# Side-chain replacements in a minibinder against the RNase YbeY

The site considered here, on the single-strand-specific RNase YbeY from Rhodanobacteraceae, poses a mixed chemical problem. An extended strand offers backbone groups that need hydrogen-bond partners, while both this strand and the adjoining helix intersperse hydrophobic side chains with charged ones. A binder must cover the former without leaving the latter buried and unpaired.

Target sequence: MTEERLVFGVTVDQLDELNTLLRTITAHGDVITVGCDEPLHPQTVSTLGEVVFNAALAVREVFDRIEAQKL

Starting 82-residue minibinder: SSVFLRLSDDDGDTRFLITRLDPDTVIVYVEDNDGDKEVVEIDLSEEGEYDIYNSDGELVAIIRLIKNEDGNYMIVISMIDS

Predicted starting complex, target first:
């Protein structure tokens, strides 16, 4: 007997939001990597790290939303 | 620009990789536990249904593009259990 089982759903906006967040993480990580050759000001390193941390938290929140959203 | 999103069903038996090919198209790669792959192109211009068949011609999954209440499109994946 065949039965249809809903597995998950993701909105197009959620896909785009995840892409934007990942690009943000990559760009800030790239600046940190380049800075290894010419030391960055400590305040700059702190700010870059904060952006990466907050973007990663935002990624987790989008995944939590995907898992919780009603199909 | 491409977005890669890997999703699995609750049982982990089938894996879906969802990526945006261009502004009007999403690609869904469907991989079962045996490593067999199906590729589905979803046209974002209108709601729709995309049926996925295995090599034996049996329906194994349905991907639907649905416009939700706020006007956002959602990609909904169902598995067909037999």
């Amino acid at each position: 007997m065949t039965e249809e089982r809903l597995v998950f759903g993701v909105t197009v906006d959620q896909l785009d939001e995840l892409n934007t967040l990942l690009r943000t993480i990559t760009a800030h990580g790239d600046v940190i990597t380049v800075g290894c050759d010419e030391p960055l000001h400590p305040q700059t390193v702190s700010t870059l790290g904060e952006v990466v941390f907050n973007a990663a938290l935002a990624v987790r929140e989008v995944f939590d939303r995907i898992e919780a959203q009603k199909l | 620009s491409s977005v890669f999103l890997r999703l699995s069903d609750d049982d982990g038996d089938t894996r879906f990789l969802i990526t945006r090919l261009d502004p009007d198209t999403v690609i869904v790669y469907v991989e079962d536990n045996d490593g067999d792959k199906e590729v589905v192109e979803i046209d974002l211009s209108e709601e729709g249904e995309y049926d996925i068949y295995n090599s034996d011609g049996e329906l194994v999954a349905i991907i639907r593009l649905i416009k939700n209440e706020d006007g956002n499109y959602m990609i909904v994946i169902s598995m067909i259990d037999s």

All structures and effects on binding described here are computed, not measured. In the starting model, binder strand 7 pairs with the target backbone between Glu3 and Val12, while binder strand 2 faces the target helix. Each mutant is made from, and compared with, the best design so far, termed the current lead.

## 1. L7M

The L7M replacement is predicted to be neutral, and the starting design remains the current lead. Leu7, on binder strand 1, has no persistent contact with the target, whereas methionine reaches target Val7 and Phe8. Added hydrophobic contact does not, by itself, seem to be enough here.

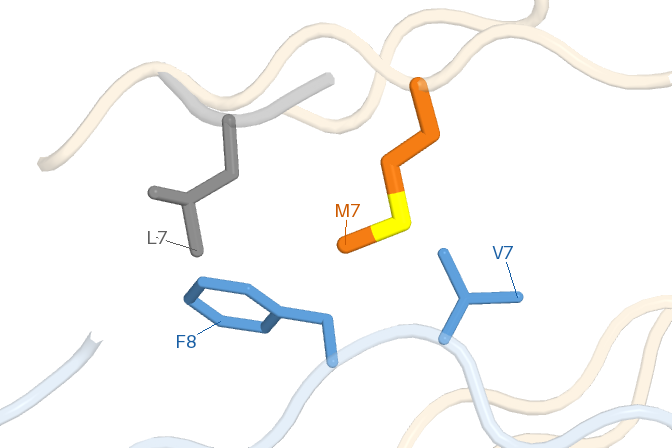
L7M beside target Val7 and Phe8, with the old side chain in gray (overlaid on the new pose), the new one in orange and target residues in blue. In every panel, a dashed line is a polar contact in that particular model; the discussion ignores those that don't recur across predictions.

## 2. L7V

L7V is predicted to improve binding and gives the new current lead. The binder's valine rests against target Val7, a contact that leucine lacks. Since methionine also reaches this residue without benefit, the gain may owe more to valine's compact, β-branched shape, which suits a strand.

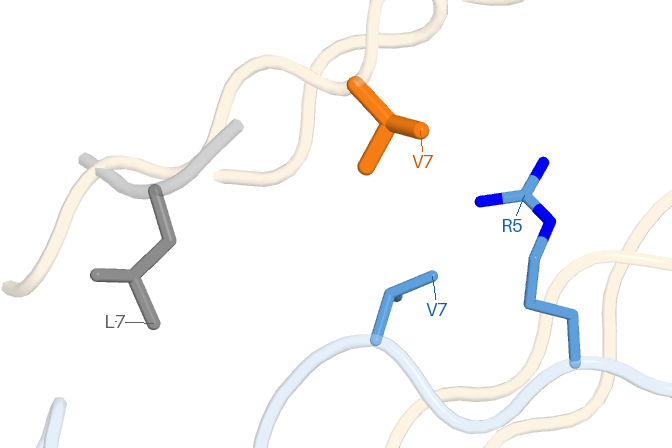
L7V near target Arg5 and Val7, with the old binder overlaid on the new pose.

## 3. V76P+S78A

The V76P+S78A mutant is less likely to bind, by the model. On the pairing strand, proline only grazes target Leu6, against which valine sat, and alanine cannot keep serine's hydrogen bond to target Glu4. Binder Met74 also loses contact with target Gly9 and Val10. Proline may distort the strand, but the two replacements cannot be separated.

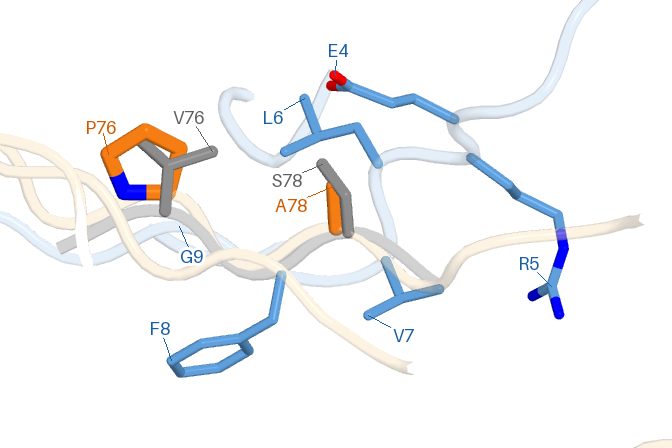
V76P and S78A opposite the target strand from Glu4 to Gly9.

## 4. M74E

M74E is predicted to weaken binding. Methionine on binder strand 7 covers target Gly9, Val10 and Thr11; glutamate keeps the contacts with Val10 and Thr11 but loses Gly9. It forms no salt bridge, so its charge probably incurs a desolvation cost that nothing repays.

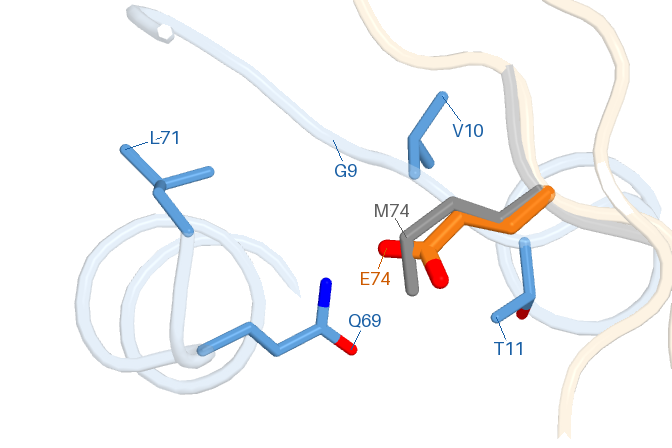
M74E with target Gly9, Val10, Thr11, Gln69 and Leu71.

## 5. S2N+R20L

The S2N+R20L pair is predicted to be beneficial, and this mutant becomes the current lead. Arg20, on binder strand 2, formed a salt bridge with target Asp16. Leucine instead lies against target Val12, Leu15 and Asp16, and its backbone hydrogen-bonds to Asn19. Binder Asn2 only brushes the helix, but neighbouring Val3 shifts from target Phe8 and Leu15 to Leu18 and Leu22, adding a backbone hydrogen bond to Asn19. Hydrophobic cover of the helix plausibly outweighs the lost ion pair, although neither replacement is tested alone.

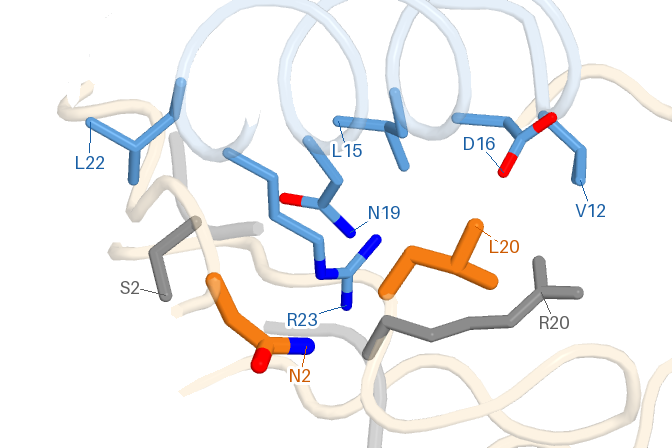
S2N and R20L beside target Val12, Leu15, Asp16, Asn19, Leu22 and Arg23.

## 6. V3T+L20Q+I75L

Together, V3T+L20Q+I75L are predicted to impair binding severely. Binder Thr3 hydrogen-bonds to target Asn19 but loses Leu22, and Gln20 exchanges leucine's hydrophobic contacts for hydrogen bonds to target Asp16 and Asn19. Binder Leu75 preserves the backbone pairing with target Val10 and adds side-chain contact there. The polar bonds seem a poor substitute for nonpolar cover, though the loss cannot be assigned to one position.

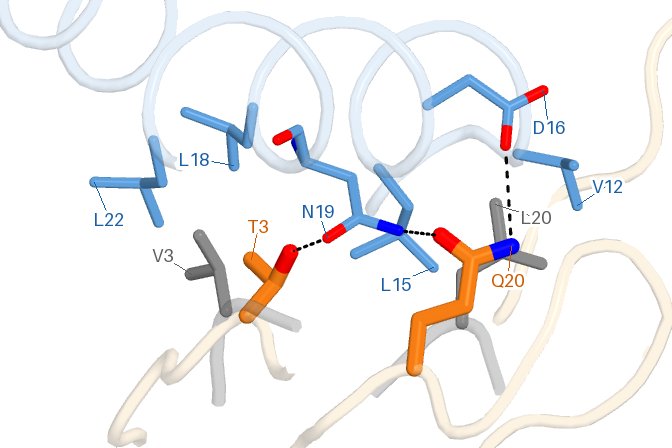
V3T and L20Q along the target helix, including Leu15, Asp16, Asn19 and Leu22.

## 7. I77F+I80N

The I77F+I80N mutant is far less likely to bind, by the model. Phenylalanine maintains backbone pairing with target Val7 and Phe8 but loses isoleucine's side-chain contact with Val7. Binder Asn80 leaves target Glu4 and hydrogen-bonds to Thr2. Farther away, binder Ser1 and Val3 lose target Leu22, which may mean that the altered strand shifts the whole binder.

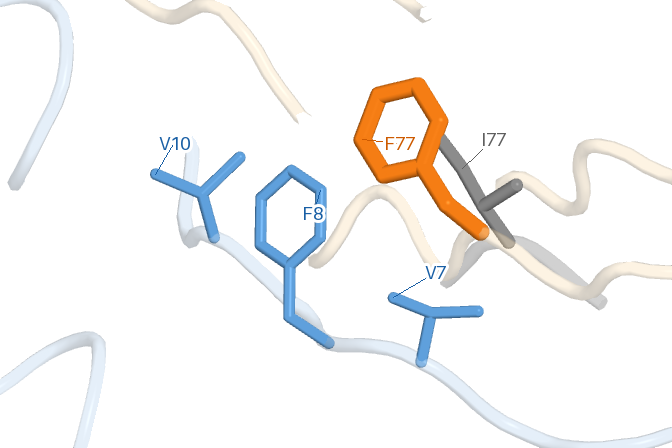
I77F with target Val7, Phe8 and Val10.

## 8. N2L+L20A

N2L+L20A is predicted to be strongly deleterious. Leucine in the binder's N-terminal loop skims target Asn19 and Leu22, much as asparagine did, while Ala20 makes no lasting contact. Binder Val3 and Leu21 pick up target Leu15, but Leu22 is released. Truncation at position 20 is the likelier cause, since alanine is too short to fill leucine's place.

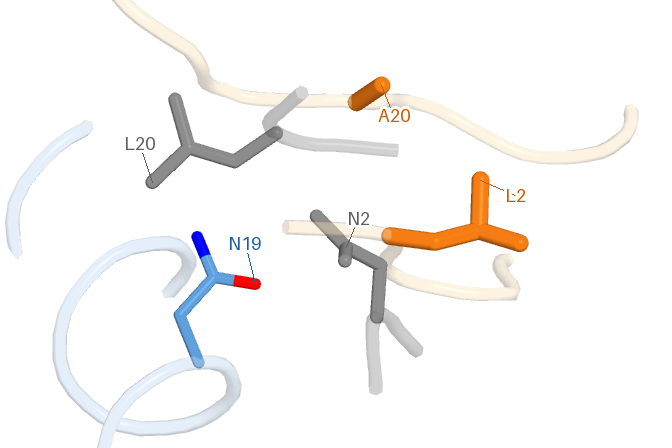
N2L and L20A with target Asn19, the old binder overlaid on the new pose.

## 9. L20N

On its own, L20N is predicted to weaken binding. Asparagine hydrogen-bonds to target Asn19 but gives up leucine's contacts with Val12, Leu15 and Asp16. Because the two side chains are similar in size and branching, the result suggests that nonpolar character matters at this position.

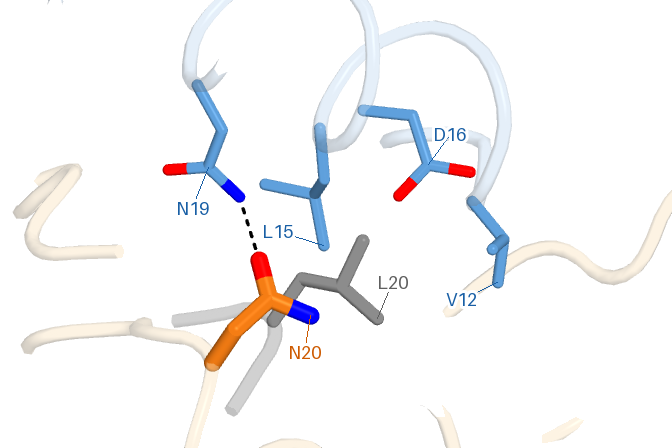
L20N facing target Val12, Leu15, Asp16 and Asn19.

## 10. L20P+N68T+M79E

For L20P+N68T+M79E, the model makes binding much less likely. Binder Glu79 keeps methionine's backbone pairing and adds a salt bridge to target Arg5, while Thr68 loses only a marginal contact with target Thr11. Pro20 retains just a faint contact with target Asn19 and, lacking an amide hydrogen, may disturb strand 2. Whatever the new salt bridge contributes, it does not rescue the combination.

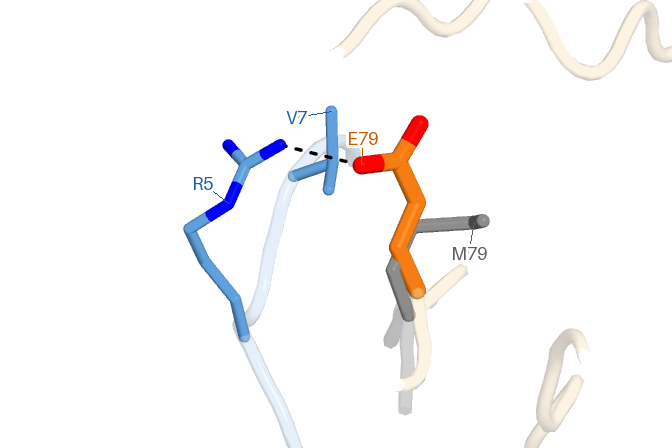
M79E with target Arg5 and Val7.

## 11. L20I

The conservative L20I replacement is predicted to impair binding greatly. Isoleucine still touches target Leu15, but loses Val12, Asp16 and the backbone hydrogen bond to Asn19. Hydrophobicity is therefore insufficient: branching at the β-carbon probably prevents the fit that leucine achieves. The contacts do not explain why this isomer fares so poorly when polar asparagine costs less.

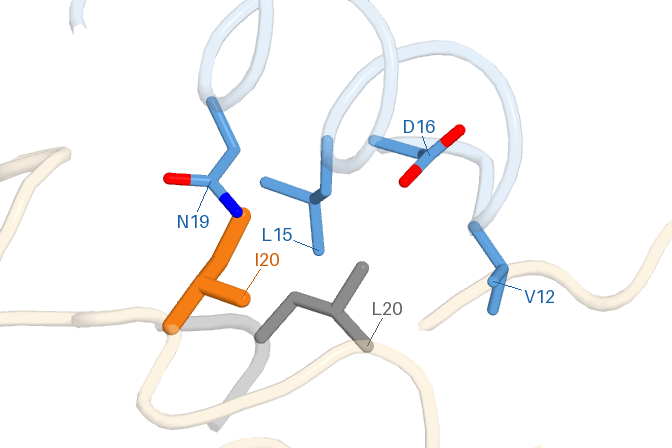
L20I facing target Val12, Leu15, Asp16 and Asn19.

## 12. N72K+I75V+I77V

N72K+I75V+I77V is predicted to strengthen binding, and all three replacements pass into the current lead. At the start of strand 7, lysine exchanges asparagine's hydrogen bonds to target Thr11 and Asp13 for a salt bridge with Asp13. Both valines preserve backbone pairing, though binder Val77 loses side-chain contact with target Phe8. Binder Met74 and Val76 gain contact with target Val10 and Leu6, respectively, and binder Asp9 pairs with target Arg5. Charge complementarity and closer seating of the strand may both contribute.

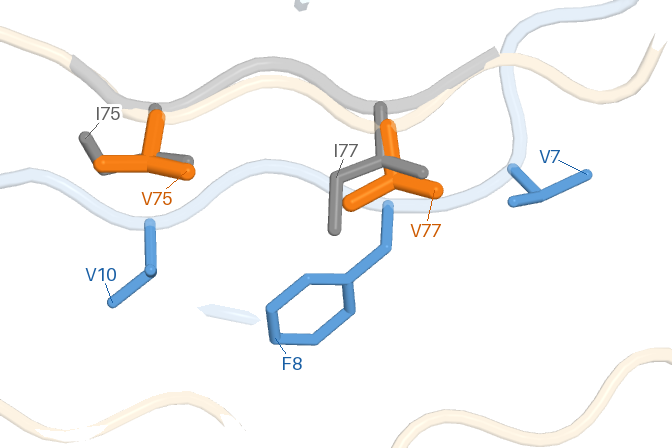
I75V and I77V opposite target Val7, Phe8 and Val10.

## 13. V3R+V7T+L20Y

Combining V3R+V7T+L20Y is predicted to be highly deleterious. Binder Arg3 loses valine's hold on target Leu18 and only grazes Asn19 and Leu22. Tyr20 hydrogen-bonds to target Asp16 and touches Asn19, but abandons Val12 and Leu15. Binder Thr7 meets target Phe8 just as valine does in the current lead, so the damage more probably arises along the helix.

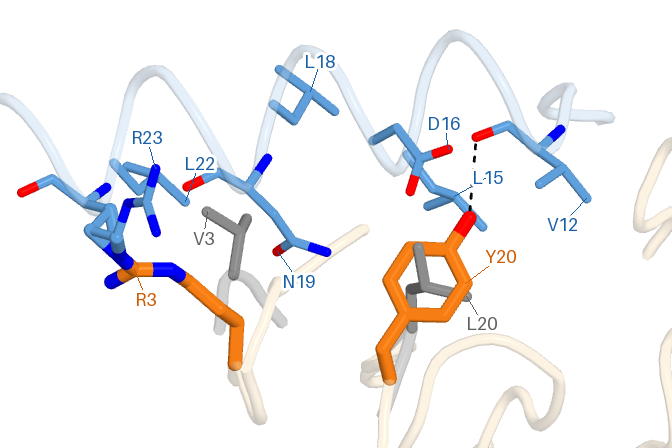
V3R and L20Y along the target helix from Val12 to Arg23.

## 14. V3T+I62M

The V3T+I62M mutant is much less likely to bind, by the model. Threonine keeps valine's contacts with target Leu18 and Leu22, and methionine on strand 6 engages target Glu4 more fully than isoleucine. However, binder Leu5 loses target Val10 and Leu15, and binder Ser1 loses Leu22. Both V3T mutants separate Leu5 from Leu15, hinting that a hydroxyl unsettles this hydrophobic cluster, although neither isolates the effect.

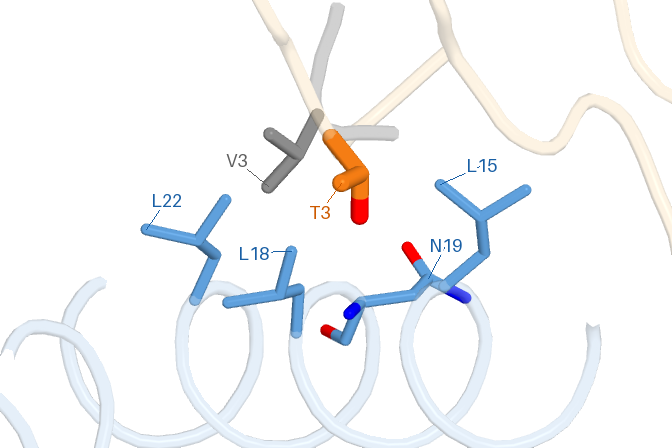
V3T with target Leu15, Leu18, Asn19 and Leu22.

## 15. V26Y+R64H+V77W

V26Y+R64H+V77W is predicted to weaken binding drastically. The mutant yields no reliable complex, so its contacts cannot be interpreted. In the current lead, binder Val26 lies at the edge of target Leu15, Arg64 forms a salt bridge with target Glu4, and Val77 pairs with the target strand. Crowding by the large aromatic rings and loss of arginine's charge are both possible causes.

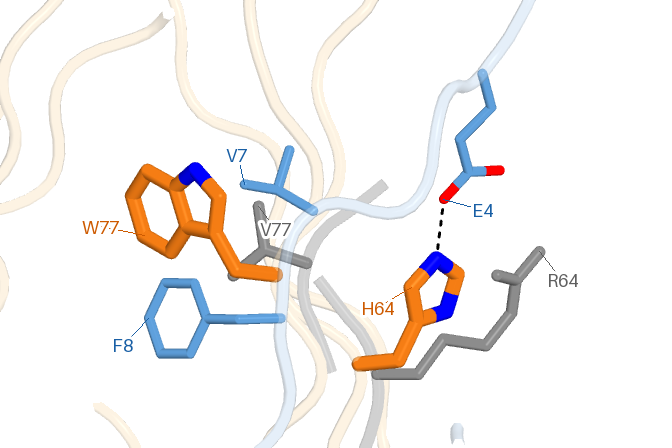
R64H and V77W in an uncertain pose, with target Glu4, Val7 and Phe8.

## 16. S78K

S78K is predicted to impair binding. Serine on strand 7 hydrogen-bonds to target Glu4, but lysine does not pair with this acid. It lies instead against target Val7 and Arg5, where the like charges probably repel. The salt bridge between binder Arg64 and target Glu4 is also lost.

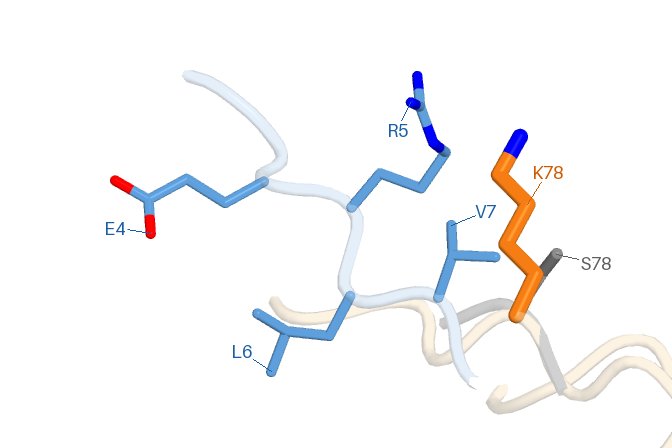
S78K with target Glu4, Arg5, Leu6 and Val7.

## 17. D9E

The D9E mutant is less likely to bind, by the model. Either acid in this binder loop forms a salt bridge with target Arg5. With glutamate, binder Val76 and Val77 lose side-chain contact with target Leu6 and Val7, while Ile18 and Val26 gain target Leu15. The longer side chain may displace the binder slightly, but the contacts give no firm explanation.

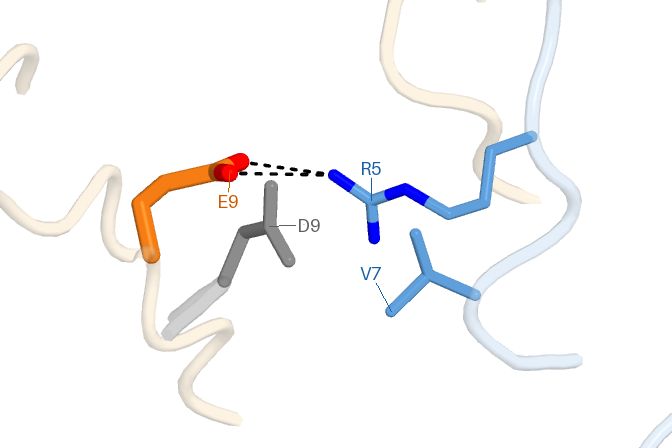
D9E with target Arg5 and Val7.

## What the target asks of a binder

The best design is mutant 12, which carries S2N+L7V+R20L+N72K+I75V+I77V. It is predicted to bind far better than the starting design, with a confidently modelled interface.

Final sequence: SNVFLRVSDDDGDTRFLITLLDPDTVIVYVEDNDGDKEVVEIDLSEEGEYDIYNSDGELVAIIRLIKNEDGKYMVVVSMIDS

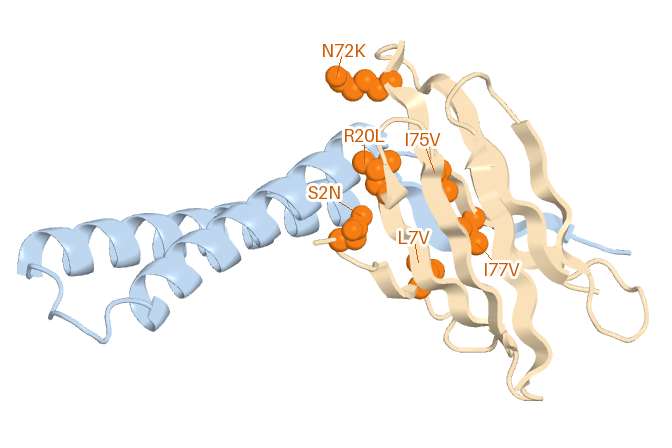
The final complex, with the target in pale blue, the binder in pale orange and the side chains that differ from the start as orange spheres.

The predictions favor a binder whose residues 73 to 81 pair with the target's exposed strand. Along it, they favor methionine over glutamate at 74, compact valines at 75 to 77, and serine at 78 beside target Glu4. Complementary charges line the margins: binder Lys72 meets target Asp13, Arg64 meets Glu4, and Asp9 and Asp81 meet Arg5.

Against the target helix, the predictions favor well-fitted aliphatic side chains, most clearly leucine at binder position 20. Binder Val3 covers target Leu18 and Leu22, Leu5 sits among target Phe8, Val10, Leu15, Leu18 and Phe63, and valine is preferred nearby at binder position 7.

Single replacements argue against asparagine or isoleucine at 20, an acid at 74, lysine at 78 and a longer acid at 9. Combined replacements argue, less certainly, against polar residues at 3, aromatic rings at 77 and proline in the contacting strands.